Designing a minibinder for a PspA/IM30 family protein

A phenylalanine stands near one end of this site, next to another aromatic ring on a helix otherwise rich in small, greasy and positively charged side chains. The target is a PspA/IM30 family protein from Paenibacillus macerans, and the binder is an 86-residue minibinder with two helices.

Target sequence: MDFFDKLKAGVAEAGSKAKTVVEVNRLKMQNNTLQGQIDQQYQEMGKRVFEAAQGGNWPLGKEAFTQNMERILKLKAEIDGNLAQIASLSE

Starting binder: SEVDKMHADVKRQQIDLAAMLRGVMRLVKAEIRKIEREAKRNGGPTKQQAKQLKEARRMLKALQGYLREAMKLGRVVLRAMARRAA

The predicted pose of the binder on its target:
């Protein structure tokens, strides 16, 4: 293999590495968005607690938060899936 | 904090990637210059040299594109992480 062929191989490898970094960063961005959605669920639950306590409807049962909890669990699963993919790409 | 650690890791990753891409670009540019000097000495490029020059210039353009895309997305990620840390 002459030097020019080795240079071509090096360029291809550099491109592959750059594409991997781009994909990892895309997944990190997606997880950042998903975490924000989880935070929004926590904020909605907190608002509901404040309004219930202020209005004399306290205490609340666990069933008041079923939809928020189901949404948070789904979002956490998506984040975990993306983290697994990032780990696989970083090997 | 965990966010601070992740921010530092992404920043280090971006620095390392840029250095690697620029290093490969320097090698491609040096090879282009070498082939051009040899071709000029011989009164013009051979068929092989013309093919290599076209290919090397294409590789350089691709590397510039890889660098541009990767740095753009990396800046977006770092900015988003900084907003969450604040």
């Amino acid at each position: 293999m002459d030097f020019f062929d080795k240079l071509k191989a090096g360029v291809a490898e550099a491109g592959s590495k750059a594409k991997t970094v781009v994909e990892v960063n895309r997944l990190k961005m997606q997880n950042n968005t998903l975490q924000g959605q989880i935070d929004q669920q926590y904020q909605e639950m907190g608002k509901r607690v404040f309004e219930a306590a202020q209005g004399g409807n306290w205490p609340l049962g666990k069933e008041a938060f079923t939809q928020n909890m189901e949404r948070i669990l789904k979002l956490k699963a998506e984040i975990d899936g993306n983290l697994a993919q990032i780990a696989s790409l970083s090997e | 904090s965990e966010v601070d650690k992740m921010h530092a890791d992404v920043k280090r990753q971006q620095i390392d990637l840029a250095a690697m891409l620029r290093g490969v670009m320097r090698l491609v540019k040096a090879e282009i210059r070498k082939i051009e000097r040899e071709a000029k000495r011989n009164g013009g490029p051979t068929k092989q040299q013309a093919k290599q020059l076209k290919e090397a210039r294409r590789m350089l353009k691709a590397l510039q594109g890889y660098l541009r895309e990767a740095m753009k997305l990396g800046r977006v990620v770092l900015r988003a992480m900084a907003r969450r840390a604040a």

All structures and binding outcomes here are computed estimates, and none has been measured. Each mutant is built on and compared with the working design, the best so far. Its swaps, all in the binder, are tested together, so explanations are inferences.

Q: How does the D9N/L27I/N42Q mutant bind compared with the starting design?

A: It is predicted to bind more tightly, and becomes the working design. Leu27 only grazes the target's Leu7, whereas the branched Ile27 nestles against it, a possible source of the gain. Positions 9 and 42 make no lasting contact before or after.

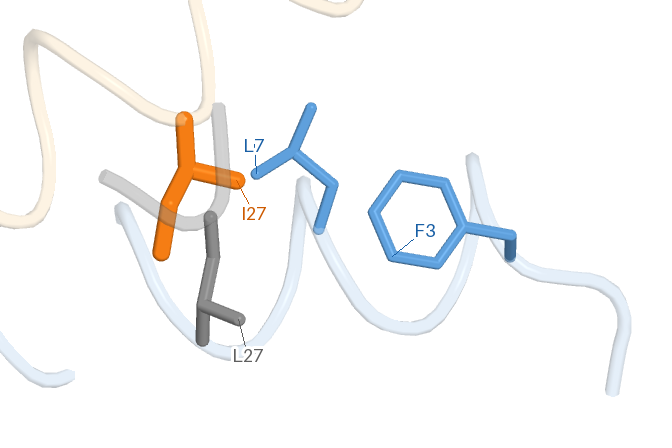
L27I near the target's Phe3 and Leu7, with the old side chain gray, the new one orange and target residues blue. The close-ups each come from a single predicted structure, whose polar contacts are dashed; some don't hold up in repeat predictions, and the text doesn't count them.

Q: Say we engineer in L21H/V28A/V76L. Gain, loss or no real change?

A: A large predicted loss. The mutant has no reliable modelled pose. In the working design, Leu21 rests on the target's Ala18, Val28 meets its Leu7 and Val76 brushes its Met29. Polar histidine and shorter alanine could both weaken this greasy seam.

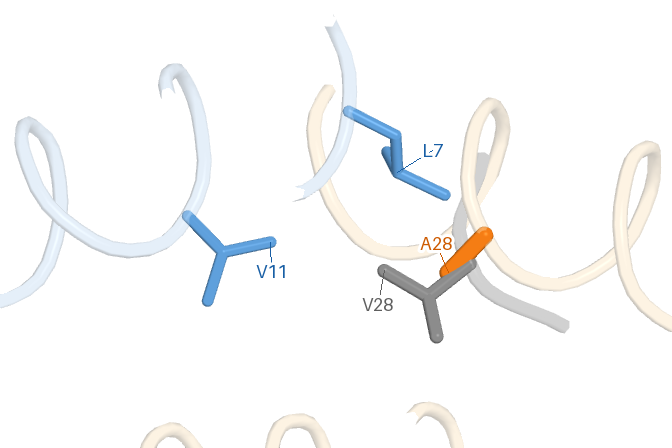
V28A near the target's Leu7 and Val11, with the mutant laid onto the earlier pose.

Q: Imagine a version differing only by V3A/L21F/A56R. How would its affinity compare?

A: Much lower, by prediction. Phe21 spreads from the target's Ala18 to Ala14, and Arg56 replaces a tiny alanine against its Phe4, so crowding is plausible. Ala3 loses a faint touch on the target's Asn32, and the binder's Met6 and His7 leave the target's Met29.

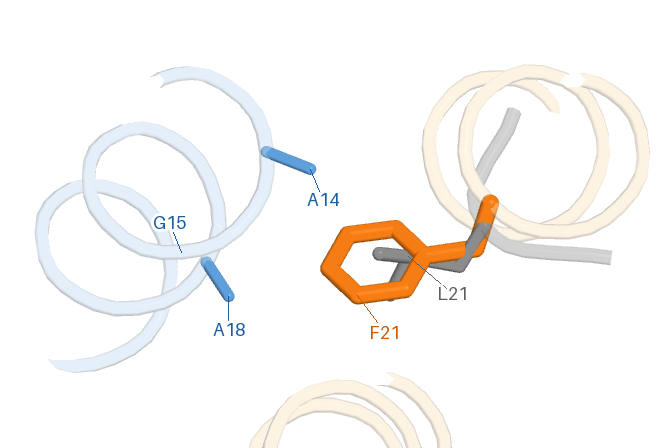
L21F near the target's Ala14, Gly15 and Ala18, with the old binder laid onto the new pose.

Q: Does L17F/L21F/E69Q compromise binding?

A: Yes, predicted binding suffers badly. Phe17 keeps leucine's partners, the target's Ala18 and Val21, and Phe21 adds its Ala14, but two rings may be too bulky for this stretch. Neutral Gln69 gives up a salt bridge to the target's Arg26 and lies against its Val22.

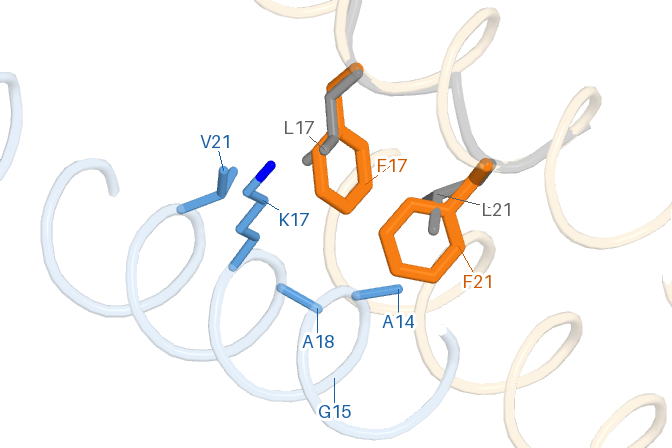
L17F/L21F near the target's Ala14, Ala18 and Val21, with the old binder laid onto the new pose.

Q: How does A56I/M59F/Y66K bind compared with the working design?

A: Far more weakly in the prediction, with no dependable pose. Ala56 and flexible Met59 normally fit around the target's Phe4, where larger or stiffer replacements may not. Lys66 also removes a ring covering the target's Gly15, Ala18 and Lys19, and could repel that lysine.

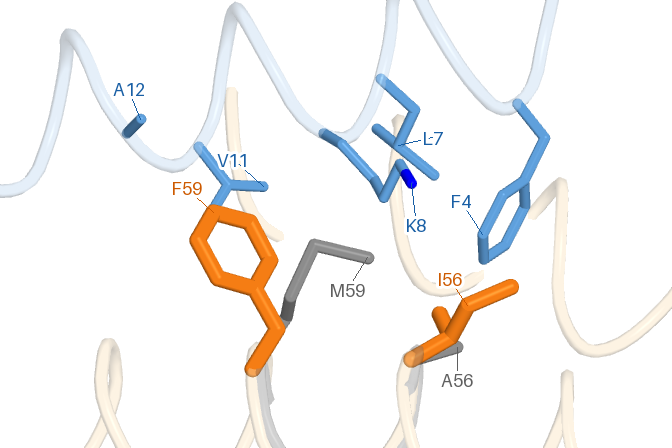
M59F/A56I near the target's Phe4, Lys8 and Val11, with the mutant laid onto the earlier pose.

Q: Say we introduce Q14D/Y66F/E69L. Gain, loss or no real change?

A: A heavy computed loss. The shorter Asp14 drops glutamine's hydrogen bond to the target's Asn25, and Leu69 trades the bridge to its Arg26 for contact with its Val22. Phe66 keeps tyrosine's partners but lacks the hydroxyl. These polar losses may add up.

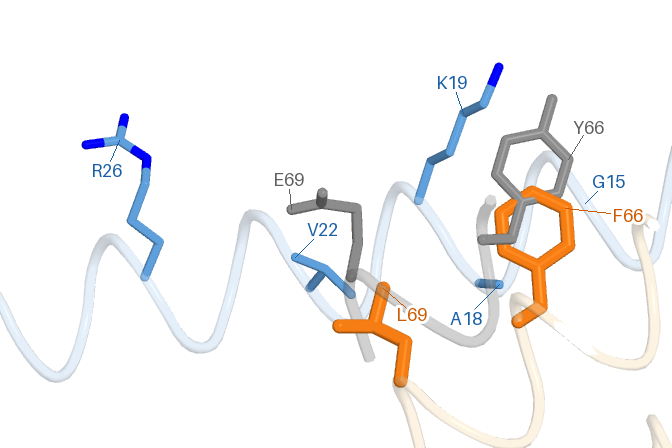
Y66F/E69L near the target's Gly15, Ala18, Lys19, Val22 and Arg26.

Q: How would affinity compare with L17R/A70Q/L73D?

A: It is expected to be far lower, and no pose can be trusted. Leu17 normally covers the target's Ala18 and Val21, and Leu73 its Val22, Asn25 and Arg26. Burying charges there is probably costly. Gln70 adds bulk where alanine just reaches the target's Val22.

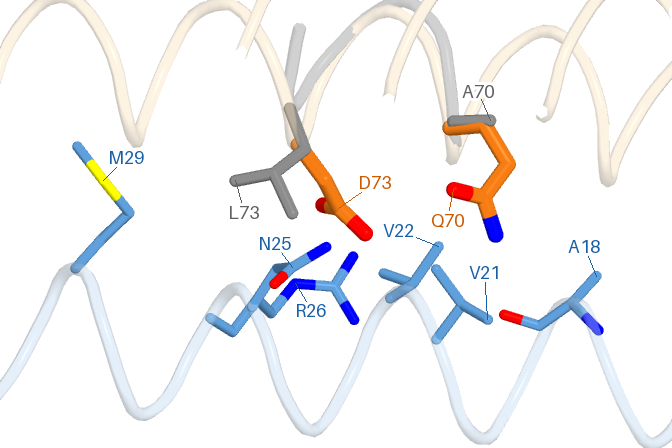
L73D/A70Q near the target's Val22, Asn25 and Arg26, with the mutant laid onto the earlier pose.

Q: Does L21E/E55K/M59L hurt binding?

A: Yes, severely in the model, and the binder shifts. Charged Glu21 leaves the target's Ala18, and Leu59 no longer reaches its Val11. Lys55 loses both glutamate's contact with the target's Phe4 and the salt bridge to its Lys8. Packing and charge pairing both seem to suffer.

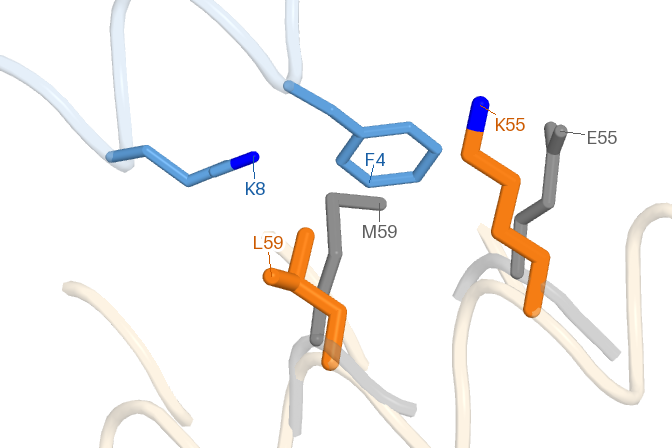
M59L/E55K near the target's Phe4 and Lys8, with the old binder laid onto the new pose.

Q: How does M20L/E69N/A70V bind next to the working design?

A: About equally by prediction, so it is not kept. Leu20 only skims the target's Lys17, where methionine lies against both that residue and Ala14. Val70 lightly touches the target's Ala18 and Val22. Asn69 loses the bridge to its Arg26, which suggests that pairing is dispensable.

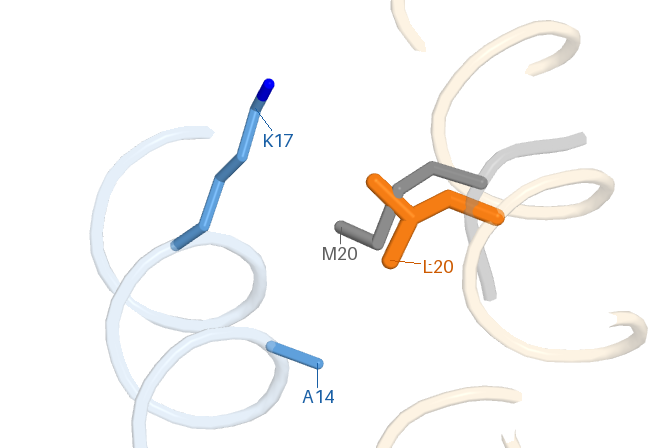
M20L near the target's Ala14 and Lys17.

Q: Say we build V10S/L21V/V24Y. Gain, loss or no real change?

A: A large modelled loss, with a shifted pose. Ser10 leaves the target's Asn25 and hydrogen-bonds to its Lys28, while the smaller Val21 slips off its Ala18. Position 24, now a bulky tyrosine, moves from the target's Val11 to Leu7 and Gly10. The new sizes may push the helices out of register.

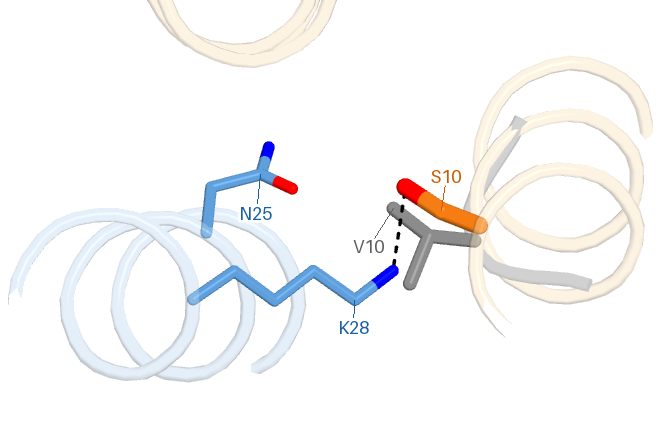
V10S near the target's Asn25 and Lys28, with the old binder laid onto the new pose.

Q: Imagine Q48K/K51R/G74L as the only difference. How would affinity compare?

A: Predicted affinity is higher, and this becomes the working design. The contacts explain little: Lys48 just reaches the target's Asp2, while positions 51 and 74 stay clear. Charge attraction may help, as may replacing a helix-weakening glycine with leucine.

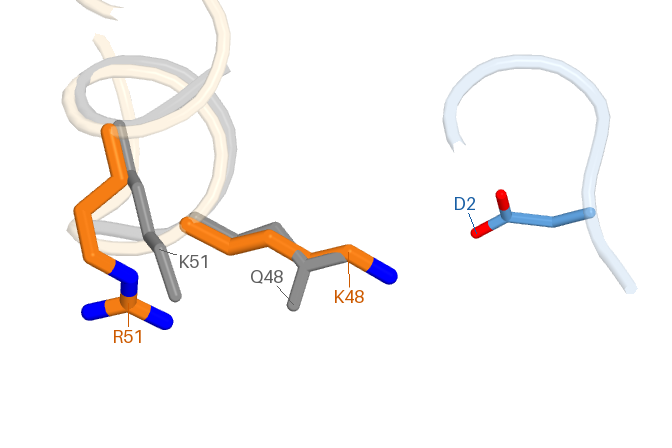
Q48K/K51R near the target's Asp2.

Q: Does E2D/I27L/I35L compromise binding?

A: No, predicted binding is intact, though the mutant is not kept. Position 2 stays off the target, and Leu35 touches its Phe4 more lightly than isoleucine does. Ile27 by now only grazes the target's Phe3 and Leu7, and Leu27 just its Leu7. This reversal casts doubt on isoleucine as the source of the first gain.

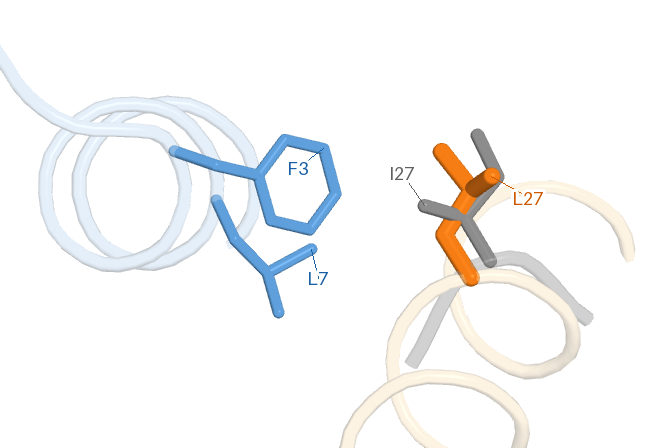
I27L near the target's Phe3 and Leu7.

Q: How does L17W/E31D/Q52M bind compared with the working design?

A: It is modelled to bind far more weakly. Trp17 adds the target's Ala14 and Lys17, but the binder's Met20 and Leu21 lose contacts, as if wedged away. The shorter Asp31 keeps the target's Phe3 while losing Phe4 and Leu7. Met52, like glutamine, rests on that Phe4.

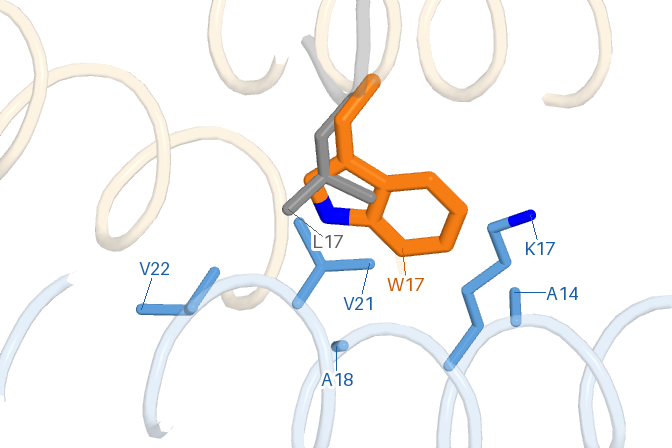
L17W near the target's Ala14, Lys17, Ala18 and Val21.

Q: Say we make L17F/A70Y/L73I. Gain, loss or no real change?

A: A steep predicted loss. Phe17 adds the target's Lys17, Tyr70 reaches its Val21, and Ile73 exchanges its Arg26 for Met29. The binder's Met6 and His7 come away from that methionine, so the added bulk may spoil the fit farther along.

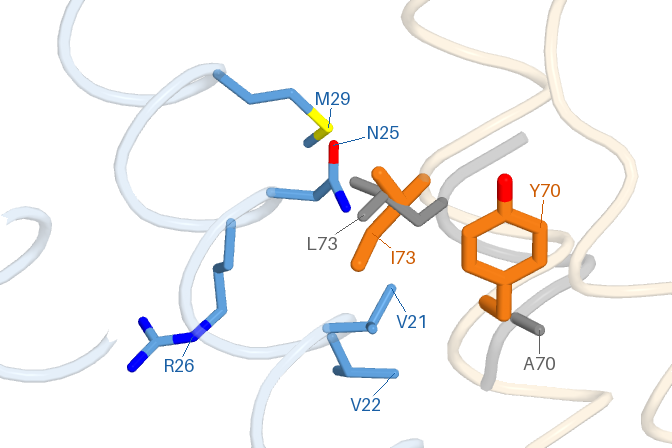
L73I/A70Y near the target's Val21, Val22, Arg26 and Met29.

Q: How would affinity compare with M20Q/E55K/L63F?

A: Computed affinity is lower. Lys55 puts a like charge beside the target's Lys8 in place of a salt bridge, a likely penalty. Gln20 trades packing for a hydrogen bond to the target's Lys17. Phe63 extends from its Val11 to Ala14, while the binder's Val24 loses that Val11.

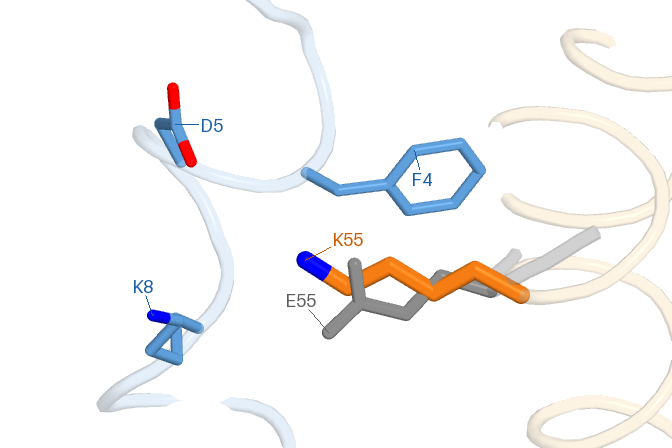
E55K near the target's Phe4, Asp5 and Lys8.

Q: Does E2D/N9D/K11A weaken binding?

A: No, it holds steady in the prediction, and the working design stays. None of these positions has a lasting target contact before or after, which probably explains their tolerance.

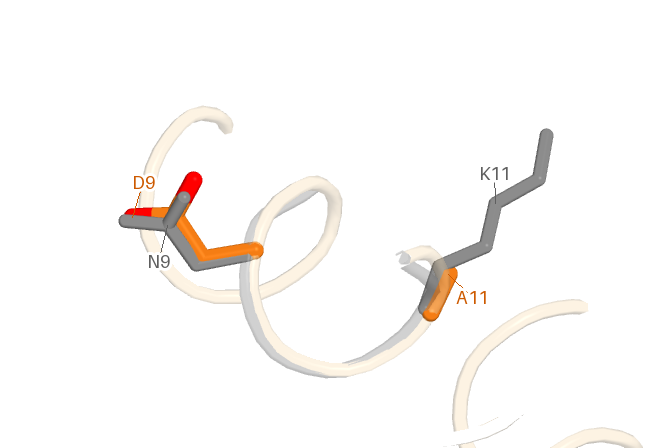
N9D/K11A, with no target residue close enough to be drawn.

Q: How does V10Q/Q52F/Y66Q bind next to the working design?

A: It is expected to bind much more weakly. Gln66 only skims the target's Gly15, Ala18 and Lys19, a shallow patch that a broad ring seems to cover better. Gln10 hydrogen-bonds to the backbone of the target's Asn25 but loses its Met29. Phe52 stays on the target's Phe4, while the binder's Glu31 leaves it.

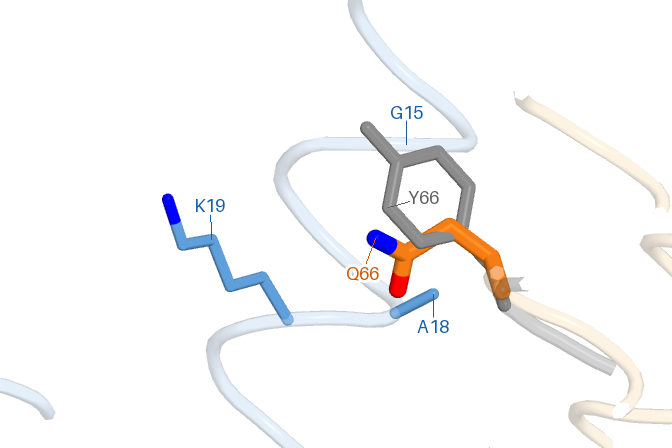
Y66Q near the target's Gly15, Ala18 and Lys19.

The best design overall carries D9N/L27I/N42Q and Q48K/K51R/G74L. It is predicted to bind far better than the start, with a confidently modelled interface.

Final binder: SEVDKMHANVKRQQIDLAAMLRGVMRIVKAEIRKIEREAKRQGGPTKKQARQLKEARRMLKALQGYLREAMKLLRVVLRAMARRAA

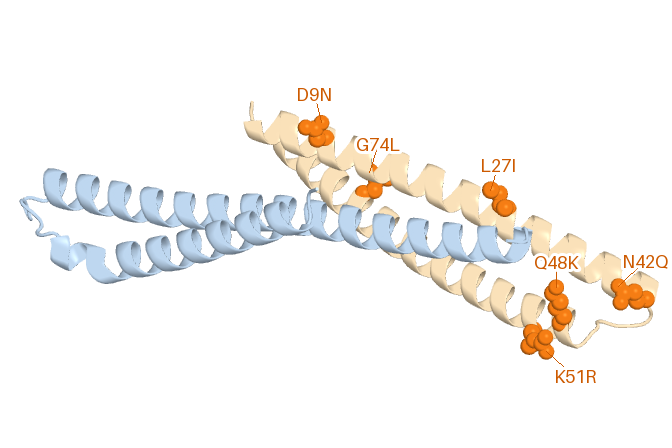
The final complex, with the target pale blue, the binder pale orange and side chains that differ from the start as orange spheres.

So what does this target want? The predictions favor a close-fitting, largely greasy groove along its helix. Around the target's Phe4, Leu7 and Val11, that means the binder's small Ala56, flexible Met59, long Glu31 and aliphatic Val24, Val28 and Leu63. From the target's Ala18 to Arg26, it means leucines at binder positions 17, 21 and 73 and tyrosine at 66. The binder's Met6, His7 and Val10 cover the target's Met29, Gln13 and Gln14 hydrogen-bond to its Asn25, and Glu55 pairs with its Lys8.

The predictions argue against rings at binder positions 17 and 21, charges in the greasy seam and a positive residue at 55, though each was tried only alongside other swaps. They favor keeping the central fit and exploring the edges, where both gains arise.